Designing an antibody Fv against a Microviridae nonstructural protein

The target was a nonstructural protein from the Microviridae, a family of small bacteriophages, and the sequence used may represent just one domain of it.

Target sequence: MIYNFYSVRDQLVGFMTPVLEVNDSVAVRNFTHAVKNKDSLMYSHSKYYDLYRIGVFDSDTGKIDSVLPDLICSGSSVLIDKE

The binder was an antibody Fv, with a heavy and a light variable domain.

Starting design: VH: QVQLQESGAELVRPGASVKLSCKASGYTITDYRMNWVKQRPGQGLEWIGNILADYGLTNYNQKFKDKATLTVDKSSNTAYIQLSSPTSEDSAVYYCTRGQAGTGYWGQGTTLTVSA VL: DIQLTQSPALMSASPGEKVTMTCSASSSIKFLYWYQQKPRSSPKPWIYLASNLLSGVPARFSGSGSGTSYSLTISSMEAEDAATYYCQQVDSFPITFGGGTKLELK

Folding the sequences together gives this model.
Amino acid sequence: MIYNFYSVRDQLVGFMTPVLEVNDSVAVRNFTHAVKNKDSLMYSHSKYYDLYRIGVFDSDTGKIDSVLPDLICSGSSVLIDKE
Amino acid sequence: QVQLQESGAELVRPGASVKLSCKASGYTITDYRMNWVKQRPGQGLEWIGNILADYGLTNYNQKFKDKATLTVDKSSNTAYIQLSSPTSEDSAVYYCTRGQAGTGYWGQGTTLTVSA
Amino acid sequence: DIQLTQSPALMSASPGEKVTMTCSASSSIKFLYWYQQKPRSSPKPWIYLASNLLSGVPARFSGSGSGTSYSLTISSMEAEDAATYYCQQVDSFPITFGGGTKLELK
């Protein structure tokens, strides 16, 4: 089964510990949930946090391949209701 | 194995709404963001926006927010860009793309011509 | 929005010449990509993260830079290198491209 590595980039620090998710949809759901947590730095400072896809993991072989960082979702767009 | 097949060239009159398609094969289109890029002769490449269909999440370049509407039809594995009230400024090649260098996939481009 | 400015817009080089083109960002970025595009073709990924060549890209190509200043260099021009080159940033939305450098064979 193919999983993707996702990491939140803190613009002041760099990429946080990556997590595996099956696709962009699941990663975005989980990221938006984390940003909306009112007790977190991601809520109070959302403009510093962005979600990137950075790798691939094959659970059948154990193979890990990096992918180039692909910007998936910005933290600022999660909290700002565009309408 | 991943392929993005775009619709054929279009010729439309000003004001006649147009919808361009990008059919994905080799993966489920709702699993990854799909980007759209515009290229006019002499104007280079412009990122229009992207869509993640399962959550209705779109990011638009503000320049295109009132011009372009991005949608996905899950049953046909096809992404769409709809252009409202086309003018000659909208005459361009439109690309759909998934991902970045190394794992990036580009459609062949669709030429849109808006007649005077 | 992060603007990318490419220079020169148009240049020519003879076979064997060293070619250098630049991409300037309006603010500091970390993720810059380069694309090659030939007539009637979609852009092709060429260089990622400023300096890393994609598989199949000839070793005569190199990229460098950081912050706001980036460059693409061809150590020795070949006829097949005639194309338009675009830089791209993916640090923030909207994703932006440079205006392109058209490289012609002299």

The site included a helical patch (D24, S25, V28, R29), the loop residue N23 just before it, and a stretch running from a loop (V67 to P69) into a strand (D70 to S74). Other strands contributed N4, R9, F15, Y52 and R53. The heavy chain faced the helix, the light chain faced R9, F15 and Y52, and both reached the stretch from V67 to S74.

Binder residues are marked heavy or light, and residues without a chain name belong to the target. Numbering runs sequentially along each chain and follows no antibody scheme. Each trial was compared with the parent, the best design up to that point. Binding was never measured, so every structure and outcome here is a model's prediction.

Trial 1. Light F93V, in CDR-L3, made the design less likely to bind, by the model. The phenylalanine had lain along the target strand, against L71, I72, C73 and S74, whereas valine only grazed L71. Both side chains are hydrophobic, so the loss probably came from size and shape: a short, branched group could not cover the surface that the ring had. The parent was kept.

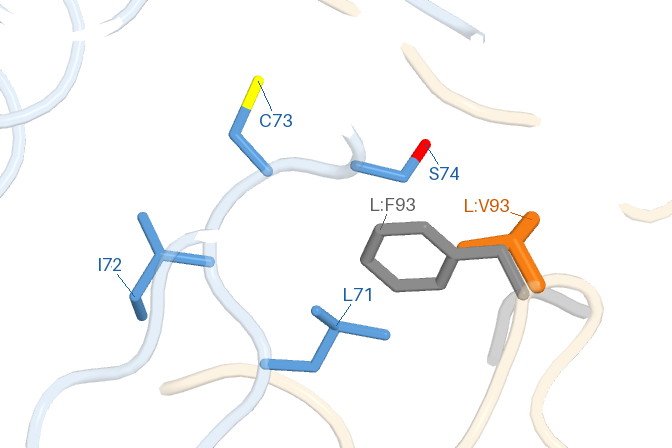
Light F93V beside target L71, I72, C73 and S74, with the old side chain in gray, the new one in orange and the target's residues in blue. Dashes in these pictures mark polar contacts in a single prediction; the text follows the consensus of the predictions, so the two can differ.

Trial 2. With heavy R33L, in CDR-H1, the model judged binding more likely. The arginine had rested against I72 and hydrogen-bonded to its backbone. Leucine gave up that bond but kept the contact with I72 and the position's own backbone bond to D24. A compact nonpolar group may have suited the isoleucine better than a long charged one, which is costly to strip of water. The surroundings shifted too: a backbone bond to S25 passed from heavy T30 to heavy D31, heavy Y32 traded packing against N4 and R53 for N23, and light Y33 reached L68. This design became the parent.

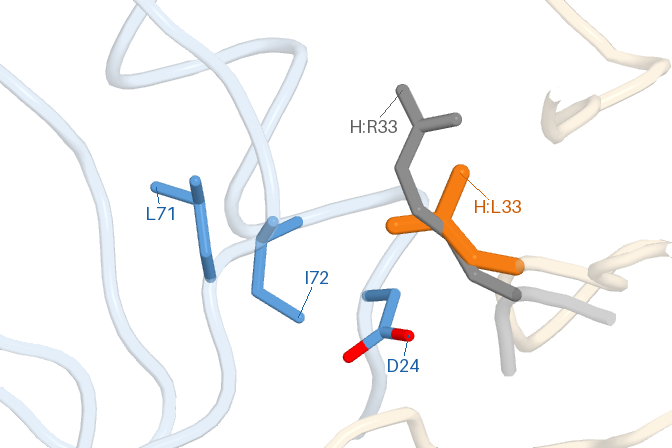
Heavy R33L, with target D24, L71 and I72.

Trial 3. Heavy L52Y, in CDR-H2, left the design far less likely to bind in the model. The leucine had fitted against D24, S25 and V28 on the helix. Tyrosine still met V28, but it left D24 and S25 and reached over to I72, hydrogen-bonding to its backbone. The contacts of heavy Y32 with N23 and light Y33 with L68 also disappeared. The ring was probably too bulky for the space beside the helix, and a new hydrogen bond did not make up for the poorer fit. The edit was dropped.

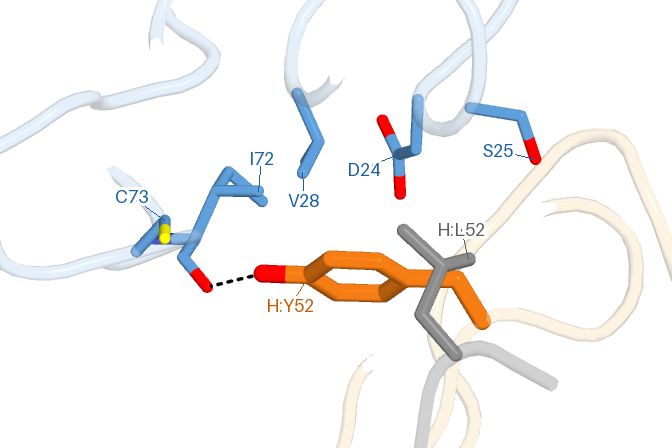
Heavy L52Y, with target D24, S25, V28, I72 and C73.

Trial 4. Heavy D54S and heavy N59D, made together in CDR-H2, left the predicted chance of binding about the same. In the parent, heavy D54 had only brushed S25, and the serine formed a hydrogen bond with it. Heavy N59 had been in faint contact with S77, and the aspartate found no lasting partner. Both positions appeared peripheral, where a bond to the target may be worth little more than one to water, though opposing effects could also have cancelled. Neither edit was kept.

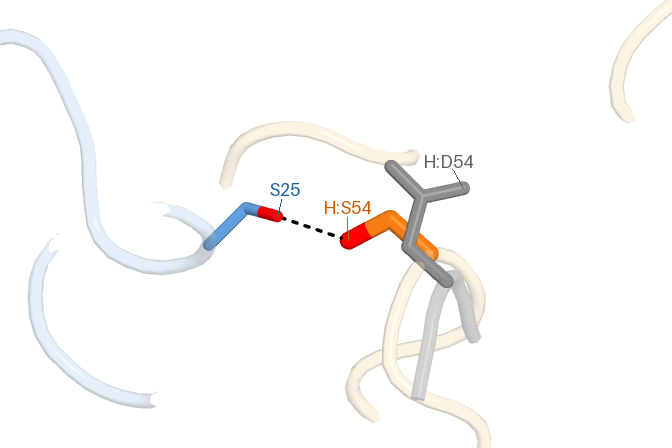
Heavy D54S, with target S25.

Trial 5. Light K30E, in CDR-L1, made binding neither more nor less likely, by the model. The lysine had just reached R9, and glutamate turned this meeting of like charges into a salt bridge. However, R9 was already paired with light D91, and a second acidic partner may have had little to add. The parent stayed in place.

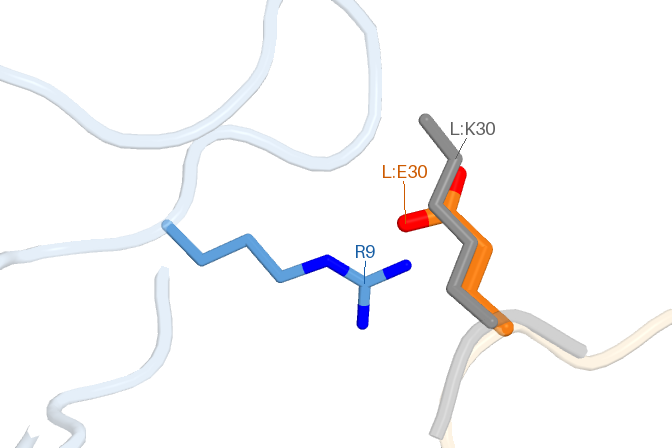
Light K30E, with target R9.

Trial 6. The pair light Y48R and light F93L was predicted to make binding less likely. At light 48, a framework position, arginine lay against L68 as the tyrosine had. At light 93, leucine held on to L71 but lost I72, C73 and S74, and a new hydrogen bond from heavy N59 to S77 did not rescue the design. The shrunken contact with the strand echoed trial 1 and was a plausible cause, but the arginine was never tried alone and may have shared the cost. Both edits were discarded.

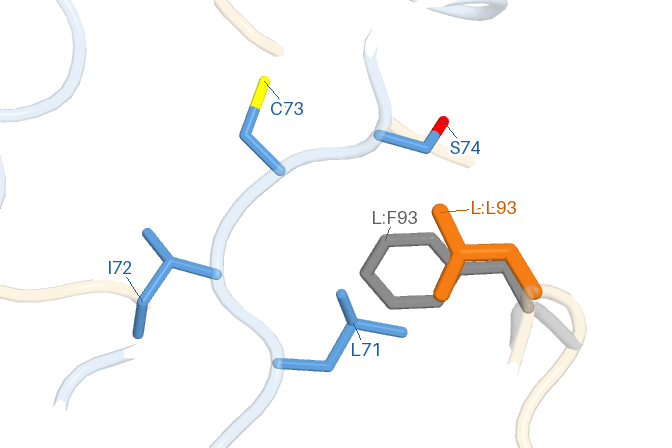
Light F93L, with target L71, I72, C73 and S74.

Trial 7. Heavy Y32T, in CDR-H1, combined with light F93W gave a design that the model found far less likely to bind. Heavy Y32 had hydrogen-bonded to N4 and sat against N23 and D24, while threonine managed only a slight touch of D24. The backbone bond to S25 moved from heavy D31 back to heavy T30, and light Y33 lost L68. Tryptophan, by contrast, covered the same strand residues as the phenylalanine. The contacts therefore pointed toward heavy 32, although the pairing could not show that the larger ring was harmless. The parent was retained.

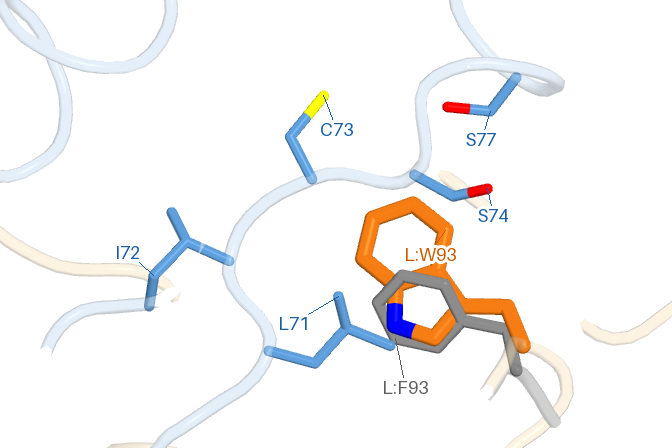
Light F93W, with target L71, I72, C73, S74 and S77.

Trial 8. Heavy Y32V on its own lowered the modelled likelihood of binding. Valine lost N4 and N23 and made only glancing contact with D24 and R53. The bond to S25 again moved to heavy T30, light Y33 again lost L68, and heavy L57 came against V28. As a single edit, this showed that the tyrosine mattered, probably because its ring filled the space beside N23 and D24 while its hydroxyl reached N4. The valine was not carried forward.

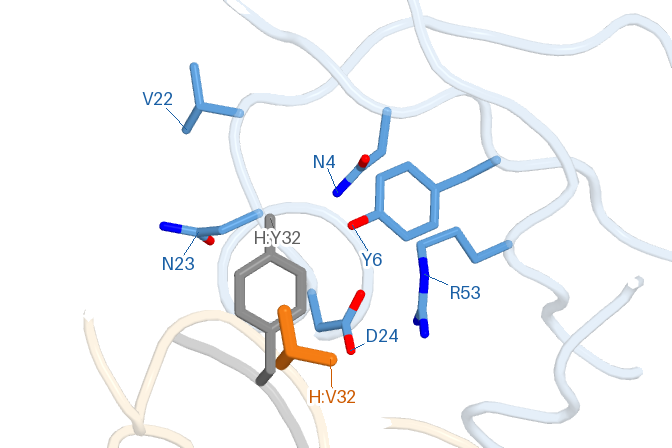
Heavy Y32V, with target N4, Y6, V22, N23, D24 and R53.

Trial 9. After light L49Q, in CDR-L2, the design was about as likely to bind as the parent, by the model. Leucine and glutamine both leaned on P69. The carbons of the glutamine side chain apparently supplied enough surface for the proline ring, so a strictly hydrophobic residue did not seem necessary. With nothing gained, the leucine stayed.

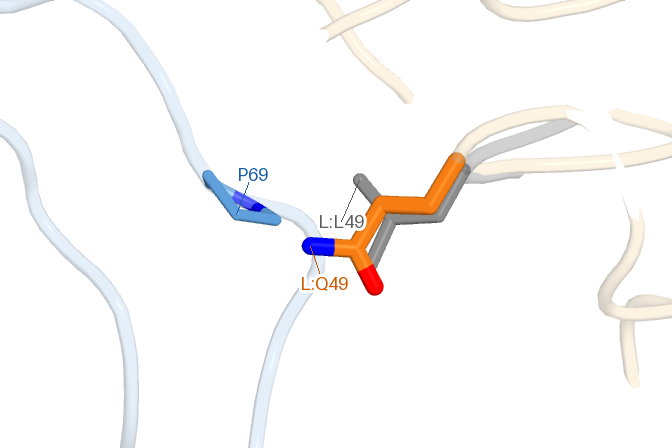
Light L49Q, with target P69.

Trial 10. Binding became far less likely in the model when heavy Y32G was paired with light D91S, in CDR-L3. Glycine, having no side chain, lost N4 and N23 and scarcely met D24, and the bond to S25 shifted to heavy T30 once more. Serine kept the backbone hydrogen bond from light 91 to Y52 but could not form the salt bridge with R9. Two separate parts of the interface thus lost contacts at once, and their shares of the drop could not be separated. Neither edit survived.

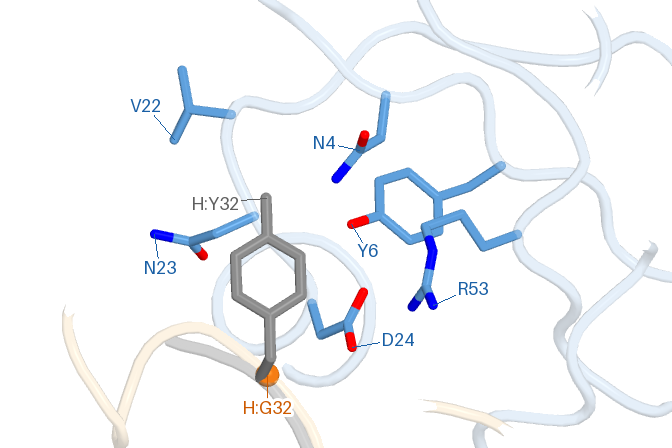
Heavy Y32G, with target N4, Y6, V22, N23, D24 and R53.

Trial 11. Heavy Y32D with light S92Q, in CDR-L3, was less likely to bind, according to the model. The aspartate lay against D24 and hydrogen-bonded to its backbone, but it lost N4 and N23 and brought two negative charges close together. Heavy Q100 also stopped packing against D70, and light Y33 against L68. At light 92, glutamine skimmed L71 just as serine had. Loss of the tyrosine, perhaps compounded by repulsion, was the likelier explanation. The parent was unchanged.

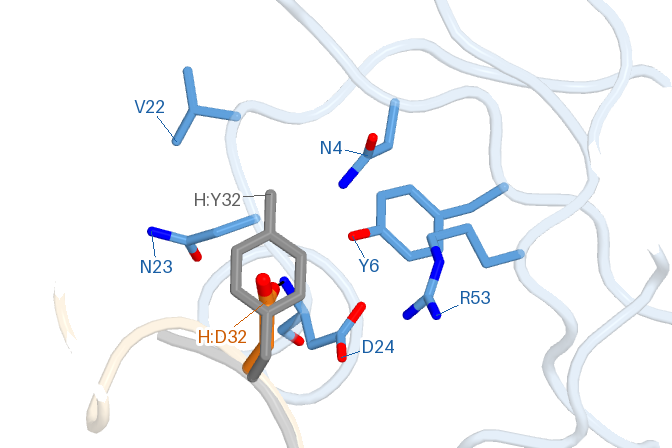
Heavy Y32D, with target N4, Y6, V22, N23, D24 and R53.

Trial 12. Light S92Y had no clear effect on how likely the model thought binding was. The serine had been at the fringe of L71, and the tyrosine instead settled against Q11. Meanwhile light K30 came close to the like-charged R9, and heavy Q100 lost its packing against D70. The added contact may have been too peripheral to matter, or it may have been offset by these shifts. The edit was set aside.

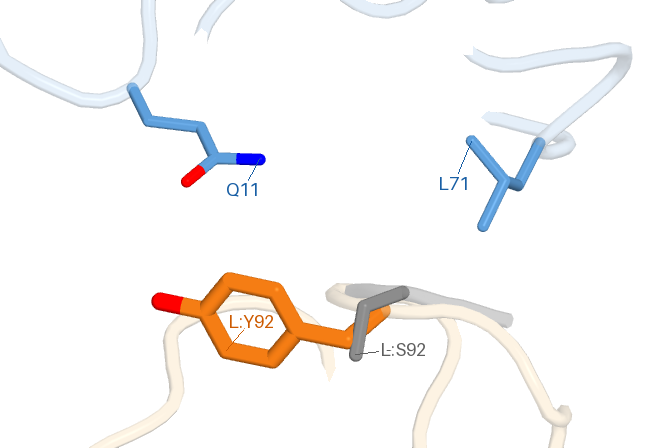
Light S92Y, with target Q11 and L71.

Trial 13. The model rated heavy Y32Q less likely to bind than the parent. Glutamine lay against D24 and R53 and hydrogen-bonded to R53, but it gave up N4 and N23. As with valine, the bond to S25 moved to heavy T30 and heavy L57 met V28. Small, nonpolar, acidic and neutral polar replacements had all lost N4 and N23, which suggested that the position needed the tyrosine's shape and reach, and that a hydrogen bond elsewhere was no substitute. The tyrosine remained.

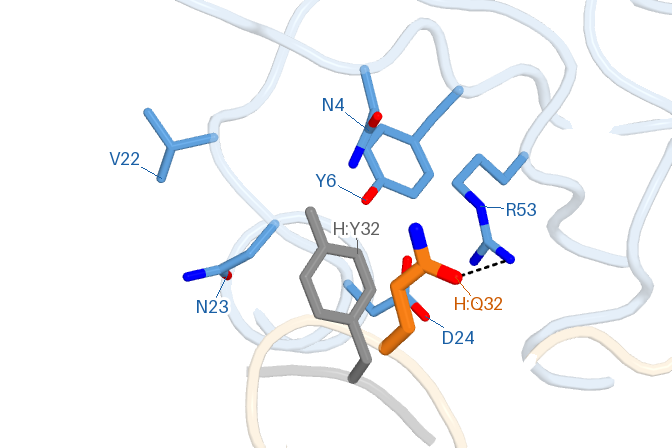
Heavy Y32Q, with target N4, Y6, V22, N23, D24 and R53.

Trial 14. Heavy Y55H, in CDR-H2, and heavy Q100T, in CDR-H3, together raised the predicted likelihood of binding. In the parent, heavy Y55 had rested only on R29. Histidine lay along S25, V28 and R29 and hydrogen-bonded to both the side chain and the backbone of S25, so the smaller polar ring seemed to fit the helix more closely. At heavy 100, threonine kept the backbone bond to D70 and replaced the glutamine's packing with a further hydrogen bond, for which a hydroxyl and a carboxylate are well matched. Either edit or both could have produced the gain. Both were carried into the new parent.

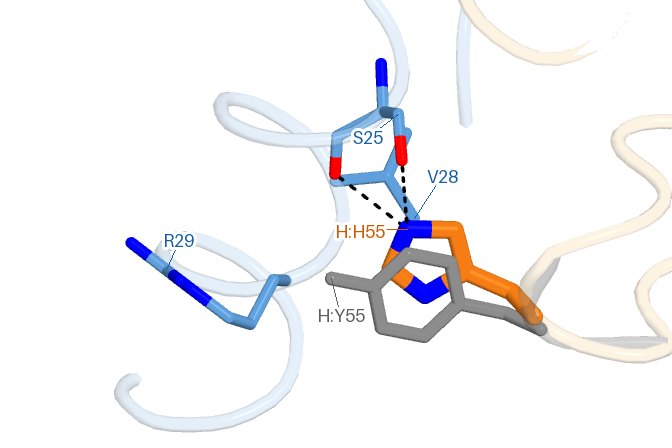
Heavy Y55H, with target S25, V28 and R29.

Trial 15. Light K30E with light D91N left the design, by the model, roughly as likely to bind as before. Asparagine preserved the backbone bond to Y52 but lost the salt bridge with R9, while the glutamate formed one where lysine had made only faint contact. Heavy T103 also gained contact with L68. Read with trial 5, this suggested that one acidic partner for R9 was enough and could come from either loop, although no trial removed the bridge alone. The parent was kept.

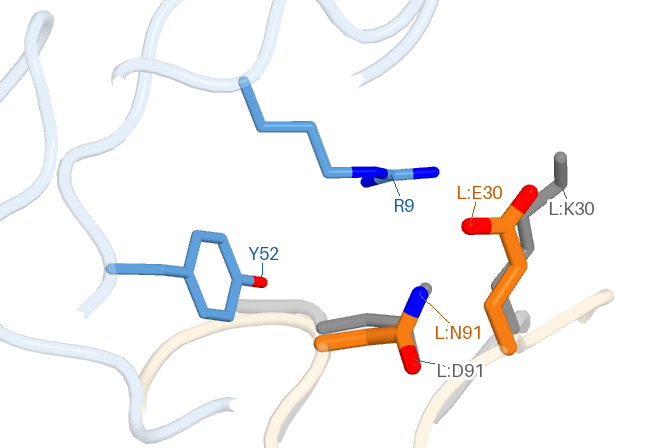
Light D91N and light K30E, with target R9 and Y52.

The best design overall came from trial 14 and carried heavy R33L, heavy Y55H and heavy Q100T. By the model it was far more likely to bind than the starting design, though confidence in its predicted interface was only moderate.

Final design: VH: QVQLQESGAELVRPGASVKLSCKASGYTITDYLMNWVKQRPGQGLEWIGNILADHGLTNYNQKFKDKATLTVDKSSNTAYIQLSSPTSEDSAVYYCTRGTAGTGYWGQGTTLTVSA VL: DIQLTQSPALMSASPGEKVTMTCSASSSIKFLYWYQQKPRSSPKPWIYLASNLLSGVPARFSGSGSGTSYSLTISSMEAEDAATYYCQQVDSFPITFGGGTKLELK

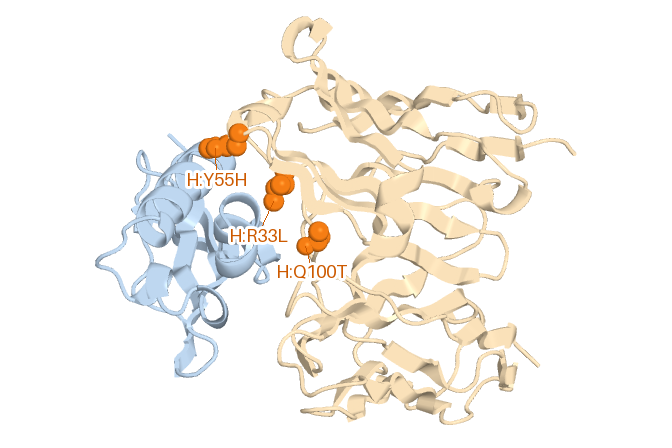
The whole final complex, with the target in pale blue, the binder in pale orange and the side chains that differ from the start as orange spheres.

For this target, the predictions favored two aromatic anchors: tyrosine at heavy 32, spanning N4, N23 and D24, and phenylalanine at light 93, covering L71 to S74. They favored leucine at heavy 33 against I72 and at heavy 52 against the helix. As a pair, they also favored histidine at heavy 55 beside S25 and threonine at heavy 100 beside D70. Light F31, against R9, F15, Y52 and P69, and light Y33, against L68 and P69, were part of the interface but were never varied.

An acidic residue at light 91 or light 30 could pair with R9, with no predicted benefit from having both. Light 49 and light 92 tolerated change without gain, as did heavy 54 and heavy 59 when edited together. The edits to avoid, by the model, were those that shrank either aromatic anchor or put a bulky ring at heavy 52, even when they brought a new hydrogen bond.